The target site on the DUF4258 domain-containing protein from the Terrabacteria group poses a problem of mixed chemistry. It is crowded with lysine and arginine, which call for negative charge, but it also has an aromatic patch, a few aliphatic side chains and a lone glutamate among the basic residues. A binder has to answer all of these at once. Every structure and ranking here is computed, and no experiment stands behind any of them.

Target sequence (possibly one domain of a longer protein): MVKPIYFSTHARERMLLRGAIENEVIIAIRSGNWQPAKQGKFSARAQFDFSNQSPINQQFYAYKAVKSIFTDAPEKIVVVTVNVYYFN

Starting antibody Fv, heavy chain then light chain: VH: EVQLVESGGGLVQPGGSLRLSCEASEITISDYYMNWVRQAPGKGLEWVSIIFTDGSSKYADSVKGRFTISRDNSKNTMYLQMNSLRAEDTAVYYCARNDGDIPFAFWGQGTLVTVSS VL: QSVLTQPPSVSAAPGQKVTISCSGSSSIDIWGQFSWYQQLPGTAPKLLIYDNSQRPSGIPDRFSGSKSGTSATLGITGLQTGDEADYYCGTEDDDTEATVFGGGTKLTVL

Co-folded model of the target and the binder:
Amino acid sequence: MVKPIYFSTHARERMLLRGAIENEVIIAIRSGNWQPAKQGKFSARAQFDFSNQSPINQQFYAYKAVKSIFTDAPEKIVVVTVNVYYFN
Amino acid sequence: EVQLVESGGGLVQPGGSLRLSCEASEITISDYYMNWVRQAPGKGLEWVSIIFTDGSSKYADSVKGRFTISRDNSKNTMYLQMNSLRAEDTAVYYCARNDGDIPFAFWGQGTLVTVSS
Amino acid sequence: QSVLTQPPSVSAAPGQKVTISCSGSSSIDIWGQFSWYQQLPGTAPKLLIYDNSQRPSGIPDRFSGSKSGTSATLGITGLQTGDEADYYCGTEDDDTEATVFGGGTKLTVL
């Protein structure tokens, strides 16, 4: 059974500020490479081709990595926050 | 000109309580992530708490369960309710505003809290 | 358990340059974004650098920042006596969104 993934209001704000979209977060979580995070949460990270300007500083980068912090409840996954890293 | 003005500091005994206020001018505080940062005399900076635009909050481990950040949008004021105070909570307490992902872009001048027997 | 380590003090003569290091422990995600703050004696801190290398409006370009791995560096050129201050690095813990500051570096301009 595939748990649904929900995004908190806070997570959506962080995604907008940092340049992540829902599909990127979903890909990272569904990849199954989870790491323990603090307070009983988990993290998942994926790298993407980007070749564009970062919304943070307007500089060009070849790649980005999207890292989400989420809870894993019996019936659902809730994304608590998201980080995005830009690099070449 | 944007200003952040802290108040409510003072002398309190261990185990006591205080409420700090941070009143903002020229901005609407609910549009920004707002922080408390403290500095013990002669020591470095220690982040205490943040309140996000949606009203959710985070705390440093050293204050969880004892301190509560909140805001009153009608007064354009953020608060830090400090309970069960300890000597190690003695510090100047600053409020500081994030500008989106720009951390601590603007700071108040601080209010002194002294916890002493 | 300090997560960010800075030298306690640095010094240089007026007109010279100085660098201040900020070393992250292995517990910091290597993708962290560093910020730097200046605190002049008796005043509140002021943001100098965010997102590793970006200067907010009003910060002169003689202040610079960089990141290598889990370490960050603040550079100051053309030192002035008014640069004598404490300097702090900071970063956000990605897991908790808590901020961590370095212990601070006192810059003396001799």

Numbering is sequential along each chain, not an antibody scheme. In the starting model, light-chain Asp29, Glu92, Asp93, Asp94, Asp95 and Glu97 form salt bridges with target lysines and arginines. Light-chain Trp31 covers target Tyr85 and Phe87. On the heavy chain, Tyr33 and Phe52 lie against the target helices, Thr53 hydrogen-bonds to target Glu13, and Asp101 pairs with target Arg18. Each variant below is compared with the running best, which begins as this design.

## Heavy-chain T53P + light-chain Q54Y

This variant scores below the running best, which stays unchanged. Heavy-chain Thr53 hydrogen-bonds to target Glu13 and packs against it; Pro53 keeps only a marginal contact. Light-chain Tyr54 does more than Gln54, adding target Gln59 and a hydrogen bond to Tyr61 to the existing contact with Asn57. Proline has no side-chain polar group to replace threonine's, which may explain part of the loss, though the two mutations are not separated.

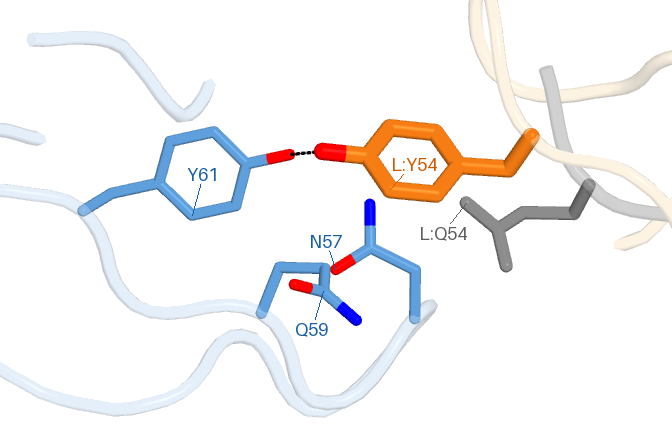
Light-chain Q54Y beside target Asn57, Gln59 and Tyr61, with the old side chain in gray, the new one in orange and the target in blue. Dashes in these pictures mark polar contacts in a single prediction; the text counts only contacts that most of the models share.

## Light-chain D94I + D95G

The pair is predicted to be severely damaging, and neither mutation is kept. Asp94 and Asp95 both form salt bridges with target Lys67; Asp94 also contacts Asn83 and Tyr85, and Asp95 lies on Ala37 and Lys38. The model of the variant is too uncertain to assign new contacts. Removing two negative charges from a lysine-rich surface is a likely cause.

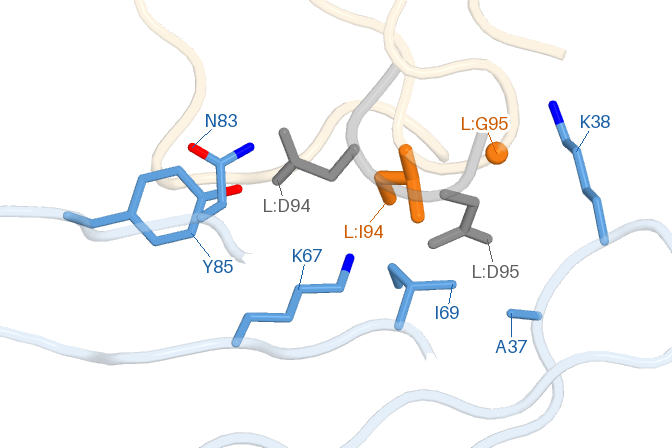
Light-chain D94I and D95G, laid onto the earlier design's pose, near target Ala37, Lys38, Lys67, Ile69, Asn83 and Tyr85.

## Light-chain I30E + A98E

With these two mutations the design ranks higher, and it becomes the running best. Neither Ile30 nor Ala98 has a lasting contact with the target beforehand. Afterwards Glu30 still has none, and Glu98 only grazes target Gln39. Elsewhere, heavy-chain Tyr33 gains packing on Leu17 and light-chain Gln54 gains a hydrogen bond to Gln59. These contacts explain little of the gain; extra negative charge near a basic site may contribute.

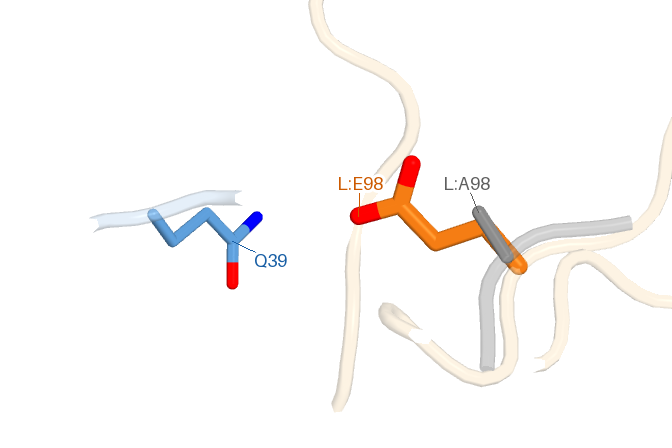
Light-chain A98E at the edge of the interface, near target Gln39.

## Light-chain Y50W + D94E

This variant ranks level with the running best, so the mutations are tolerated but not carried forward. Tyr50 makes slight contact with target Ile56, whereas Trp50 packs on both Ile56 and Asn57. Glu94 keeps Asp94's contacts with Asn83 and Tyr85 and adds a salt bridge with Lys67, while Gln54 loses its hydrogen bond to Gln59. Glutamate carries the same charge as aspartate, which plausibly makes the exchange at 94 easy to accept.

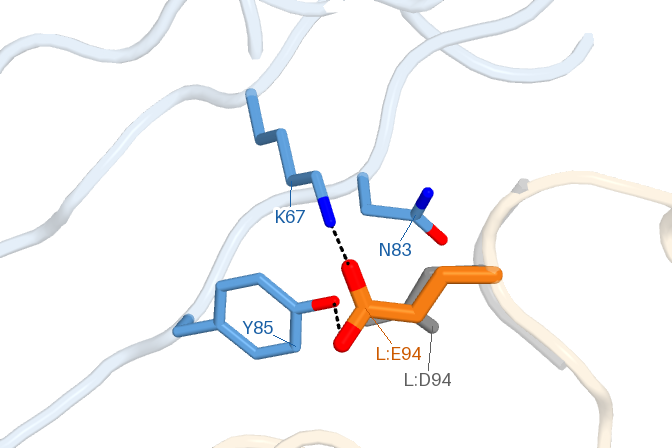
Light-chain D94E among target Lys67, Asn83 and Tyr85.

## Light-chain G32P + T96S

Here the score is about the same, and the running best stands. Gly32 has only a faint contact with target Tyr85, which Pro32 loses. Ser96 touches Lys38 more lightly than Thr96 does, as expected of a smaller side chain. Around them, Asp29 loses its salt bridges with Arg45 and Lys67, while Glu30 gains one with Arg45. That partial exchange of charge pairs may help to keep the balance.

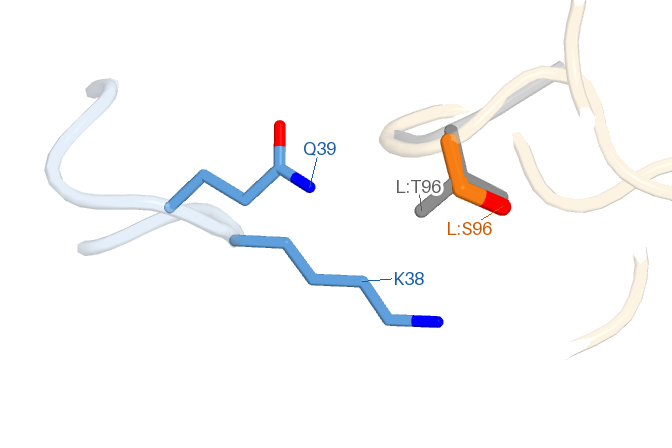
Light-chain T96S next to target Lys38 and Gln39.

## Heavy-chain F52W + light-chain E92K

The combination falls far below the running best and is dropped. Heavy-chain Trp52 still packs on target His10 and reaches Arg14 as well. Light-chain Glu92 forms salt bridges with Arg14 and Arg18; Lys92 instead sits near Arg18 with like charge, although it hydrogen-bonds to Asn83. Light-chain Asp95 also loses its contacts with Ala37 and Lys38. Reversing the charge beside two arginines is the plainest candidate for the damage, but the tryptophan's share is unknown.

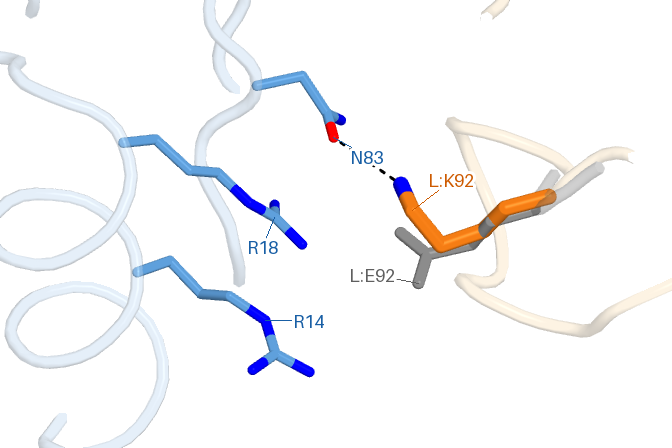
Light-chain E92K facing target Arg14, Arg18 and Asn83.

## Light-chain Q33R + T96D

Predicted to be tolerated, this pair neither raises nor lowers the ranking appreciably, and it is not adopted. Gln33 has no lasting target contact. Arg33 hydrogen-bonds to the backbone of target Val84 but lies near Arg18, a like charge. Asp96 keeps Thr96's packing on Lys38 and adds a salt bridge. Meanwhile Asp94 loses its packing on Tyr85 and its backbone hydrogen bond to Asn83, so gains and losses may roughly cancel.

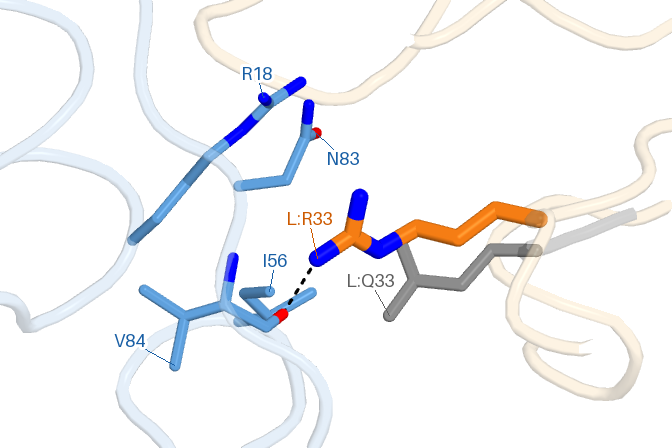
Light-chain Q33R near target Arg18, Ile56, Asn83 and Val84.

## Light-chain D29E + E98S

This variant ranks much lower, leaving the running best in place. Asp29 forms salt bridges with target Arg45 and Lys67, while Glu98 has only a marginal contact with Gln39. The new model is not reliable enough to show what replaces them. Glu29 preserves the charge and Ser98 gives up a weak contact, so the known contacts do not account for so large a drop.

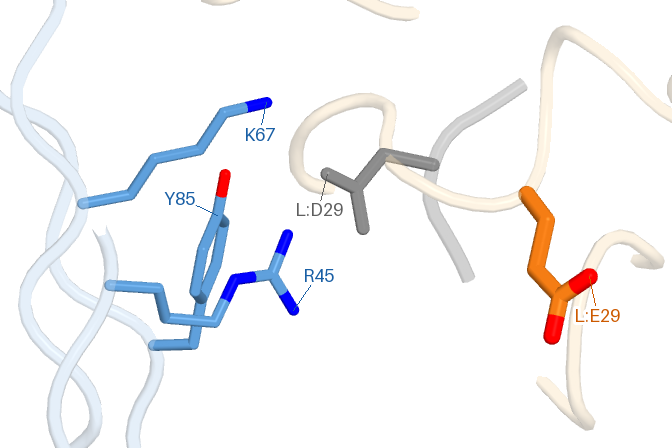
Light-chain D29E, laid onto the earlier design's pose, near target Arg45, Lys67 and Tyr85.

## Heavy-chain Y33W + light-chain Y50P

The two mutations together score below the running best and are set aside. Heavy-chain Trp33 keeps Tyr33's hydrogen bond to target Glu13 and its packing on Glu13, Arg14 and Leu17, and adds His10. Light-chain Pro50 loses Tyr50's slight contact with Ile56. Nearby, light-chain Asp51 and Gln54 lose hydrogen bonds to Asn57 and Gln59. Those polar losses may outweigh the larger aromatic surface.

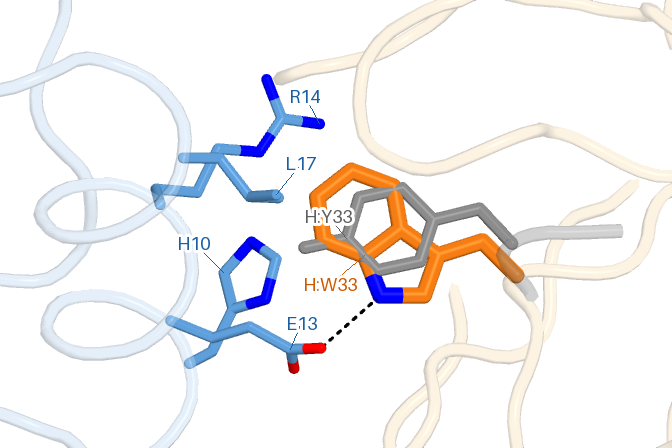
Heavy-chain Y33W over target His10, Glu13, Arg14 and Leu17.

## Light-chain Q54M + D95E

This pair is predicted to be advantageous, and both mutations enter the running best. Met54 keeps Gln54's packing on target Asn57 but gives up the hydrogen bond to Gln59. Glu95 retains the salt bridge with Lys67, the packing on Ala37 and the hydrogen bond to the backbone of Lys38; it trades packing on Lys38 for packing on Ile69. A longer side chain with the same charge may serve both the lysine and the nonpolar surface, though methionine's share is not isolated.

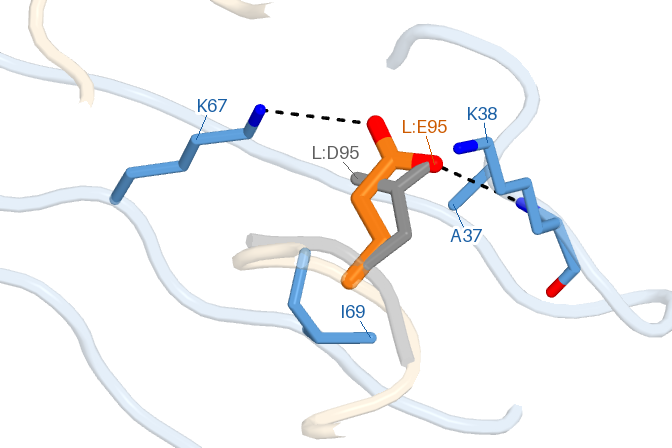
Light-chain D95E between target Ala37, Lys38, Lys67 and Ile69.

## Light-chain W31M + D94R

The double variant ranks lower, so neither mutation is retained. Trp31 packs on target Tyr85 and Phe87; Met31 keeps only Tyr85. Asp94 has a salt bridge with Lys67 and a hydrogen bond to Tyr85, both lost in Arg94, which hydrogen-bonds to Asn83 but lies near Arg18. Asp29 and Glu95 each lose a salt bridge too, with Arg45 and Lys67 respectively. Putting positive charge into a basic pocket probably hurts, and the smaller nonaromatic side chain may add to it.

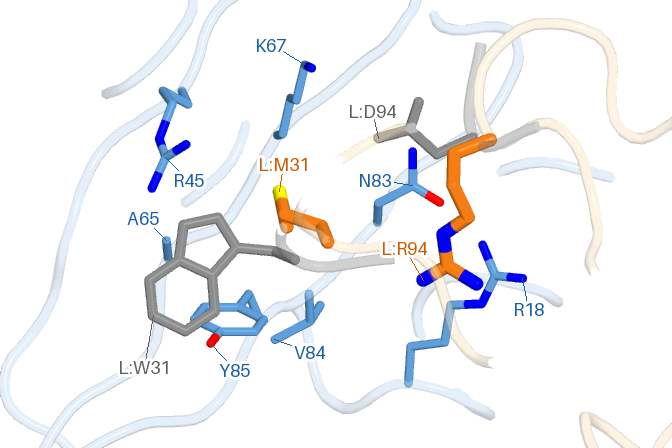
Light-chain W31M and D94R near target Arg18, Arg45, Ala65, Lys67, Asn83, Val84 and Tyr85.

## Heavy-chain Y33K + light-chain D29G

Together these mutations are predicted to be heavily damaging, and the running best does not move. Heavy-chain Tyr33 hydrogen-bonds to target Glu13 and packs on Glu13 and Arg14. Lys33 keeps none of this and sits near Arg14 with like charge. Light-chain Gly29 has no side chain with which to replace Asp29's salt bridges to Arg45 and Lys67. Light-chain Trp31 also shifts away from Phe87. Both substitutions make the local charge less favorable, a reasonable explanation that cannot be divided between them.

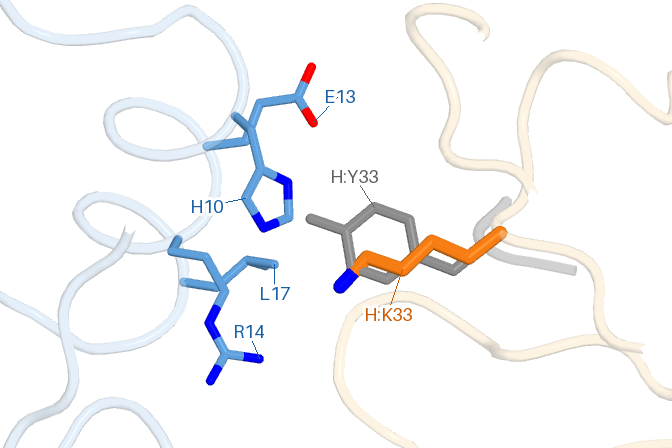
Heavy-chain Y33K near target His10, Glu13, Arg14 and Leu17.

## Light-chain W31F + E97D

This variant scores far below the running best, and the design is left as it was. Phe31 still packs on target Tyr85 but exchanges Phe87 for Arg45. Asp97 preserves the hydrogen bonds to His10 and Thr81 and the salt bridge with Arg14, losing only the packing on His10. Heavy-chain Asp101 loses its salt bridge with Arg14. Both new side chains are smaller and may fill the site less well, but the contacts do not fully explain so large a fall.

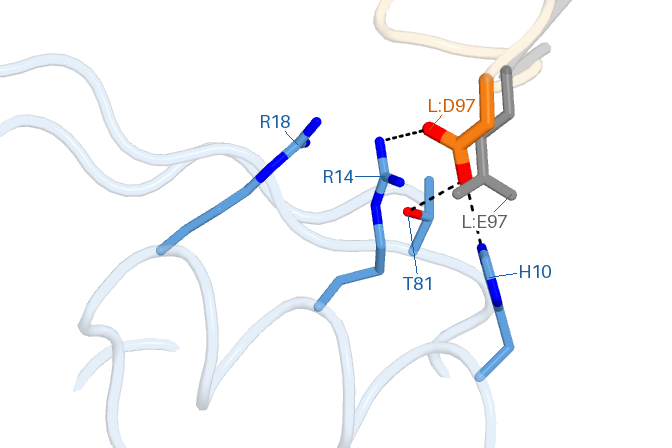
Light-chain E97D among target His10, Arg14, Arg18 and Thr81.

## Light-chain Q33R + D51P

With this pair the design scores above its predecessor and becomes the running best. Arg33 again lies near target Arg18, but now packs on Ile56 and hydrogen-bonds to Asn83 and to the backbone of Val84. Pro51 keeps Asp51's packing on Ile56 and extends it to Asn57. On the heavy chain, Thr53 regains packing on Glu13 and Asp54 packs on Thr9. A nonpolar proline plausibly suits Ile56; since Q33R is also present in an earlier variant of level rank, its own contribution stays open.

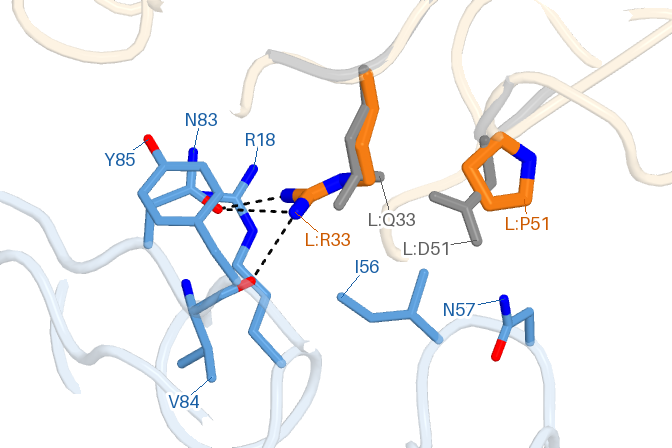
Light-chain Q33R and D51P near target Arg18, Ile56, Asn57, Asn83, Val84 and Tyr85.

## Light-chain D94N + E97L

The pair ranks far lower and is not carried forward. Asp94 forms a salt bridge with target Lys67 and a hydrogen bond to Tyr85; Glu97 hydrogen-bonds to His10 and Thr81 and forms a salt bridge with Arg14. In the variant, the binder settles in a different pose where neither Asn94 nor Leu97 has a lasting contact. Losing two negative charges may remove much of what favors the original placement.

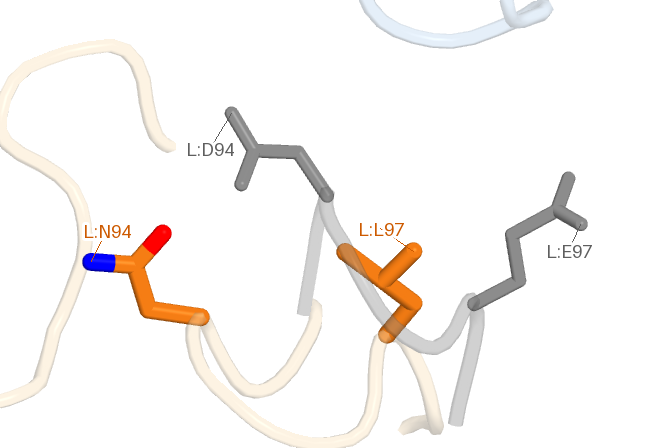
Light-chain D94N and E97L, with the old binder laid onto the new pose and no target residue close enough to be drawn.

## Heavy-chain F52R + light-chain R33E

This combination is predicted to be strongly damaging, and the running best remains. Heavy-chain Arg52 still packs on target His10, as Phe52 does. Light-chain Glu33 gains a salt bridge with Arg18 but loses Arg33's packing on Ile56 and its hydrogen bonds to Asn83 and Val84. Heavy-chain Tyr33, Thr53 and Asp101 also lose packing on Arg14, Glu13 and Leu17 respectively. The new salt bridge evidently does not compensate in the prediction, and a nonaromatic, positive residue at heavy-chain 52 may add to the harm.

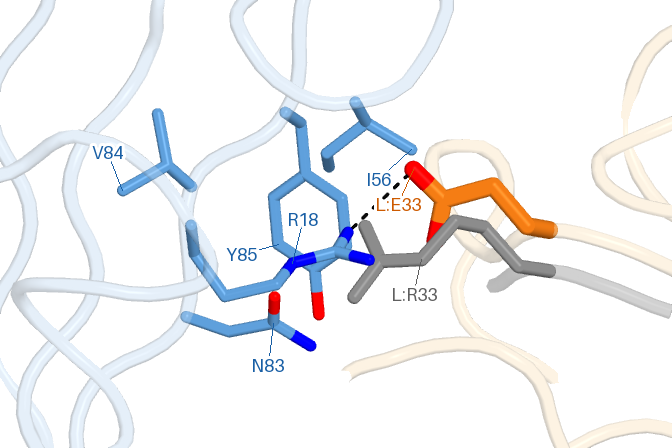
Light-chain R33E near target Arg18, Ile56, Asn83, Val84 and Tyr85.

## The overall best and what this target wants

The overall best is the variant with light-chain Q33R + D51P, built on I30E + A98E and Q54M + D95E. It ranks far above the start, and all six of its changes are in the light chain.

Final sequence, heavy chain then light chain: VH: EVQLVESGGGLVQPGGSLRLSCEASEITISDYYMNWVRQAPGKGLEWVSIIFTDGSSKYADSVKGRFTISRDNSKNTMYLQMNSLRAEDTAVYYCARNDGDIPFAFWGQGTLVTVSS VL: QSVLTQPPSVSAAPGQKVTISCSGSSSIDEWGRFSWYQQLPGTAPKLLIYPNSMRPSGIPDRFSGSKSGTSATLGITGLQTGDEADYYCGTEDDETEETVFGGGTKLTVL

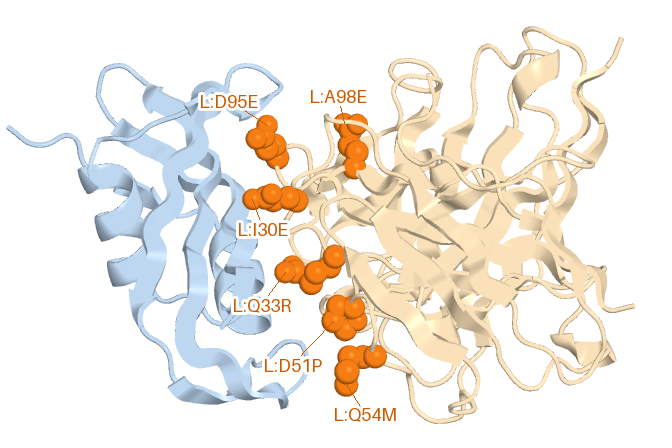
The whole final complex, with the target in pale blue, the binder in pale orange and the side chains that differ from the start as orange spheres.

The predictions favor a light chain rich in acids against the target's basic residues. Position 94 favors a carboxylate: glutamate is tolerated, while isoleucine, arginine and asparagine all appear in lower-ranked pairs. Glutamate looks best at 95, 97 and probably 92, and aspartate at 29, where even glutamate sits in a failing pair. Glutamate at 98 belongs to a gain, though its contact is modest. Position 96 is more forgiving, accepting serine or aspartate.

Aromatic side chains are favored at light-chain 31, best as tryptophan over target Tyr85 and Phe87, and at heavy-chain 33 and 52, as tyrosine and phenylalanine. Larger is not clearly better, since tryptophan at either heavy-chain position comes in a lower-ranked pair. Heavy-chain Thr53 is worth keeping for its contact with target Glu13. Near target Ile56 and Asn57, the predictions favor proline at light-chain 51 and methionine at 54.

What to avoid is positive charge facing the arginines and lysines, or neutral replacements for the central acids. Light-chain Arg33 is the instructive exception: it lies near target Arg18 yet has other contacts to offset that. Every variant here changes two residues, so each of these lessons about a single position remains an inference.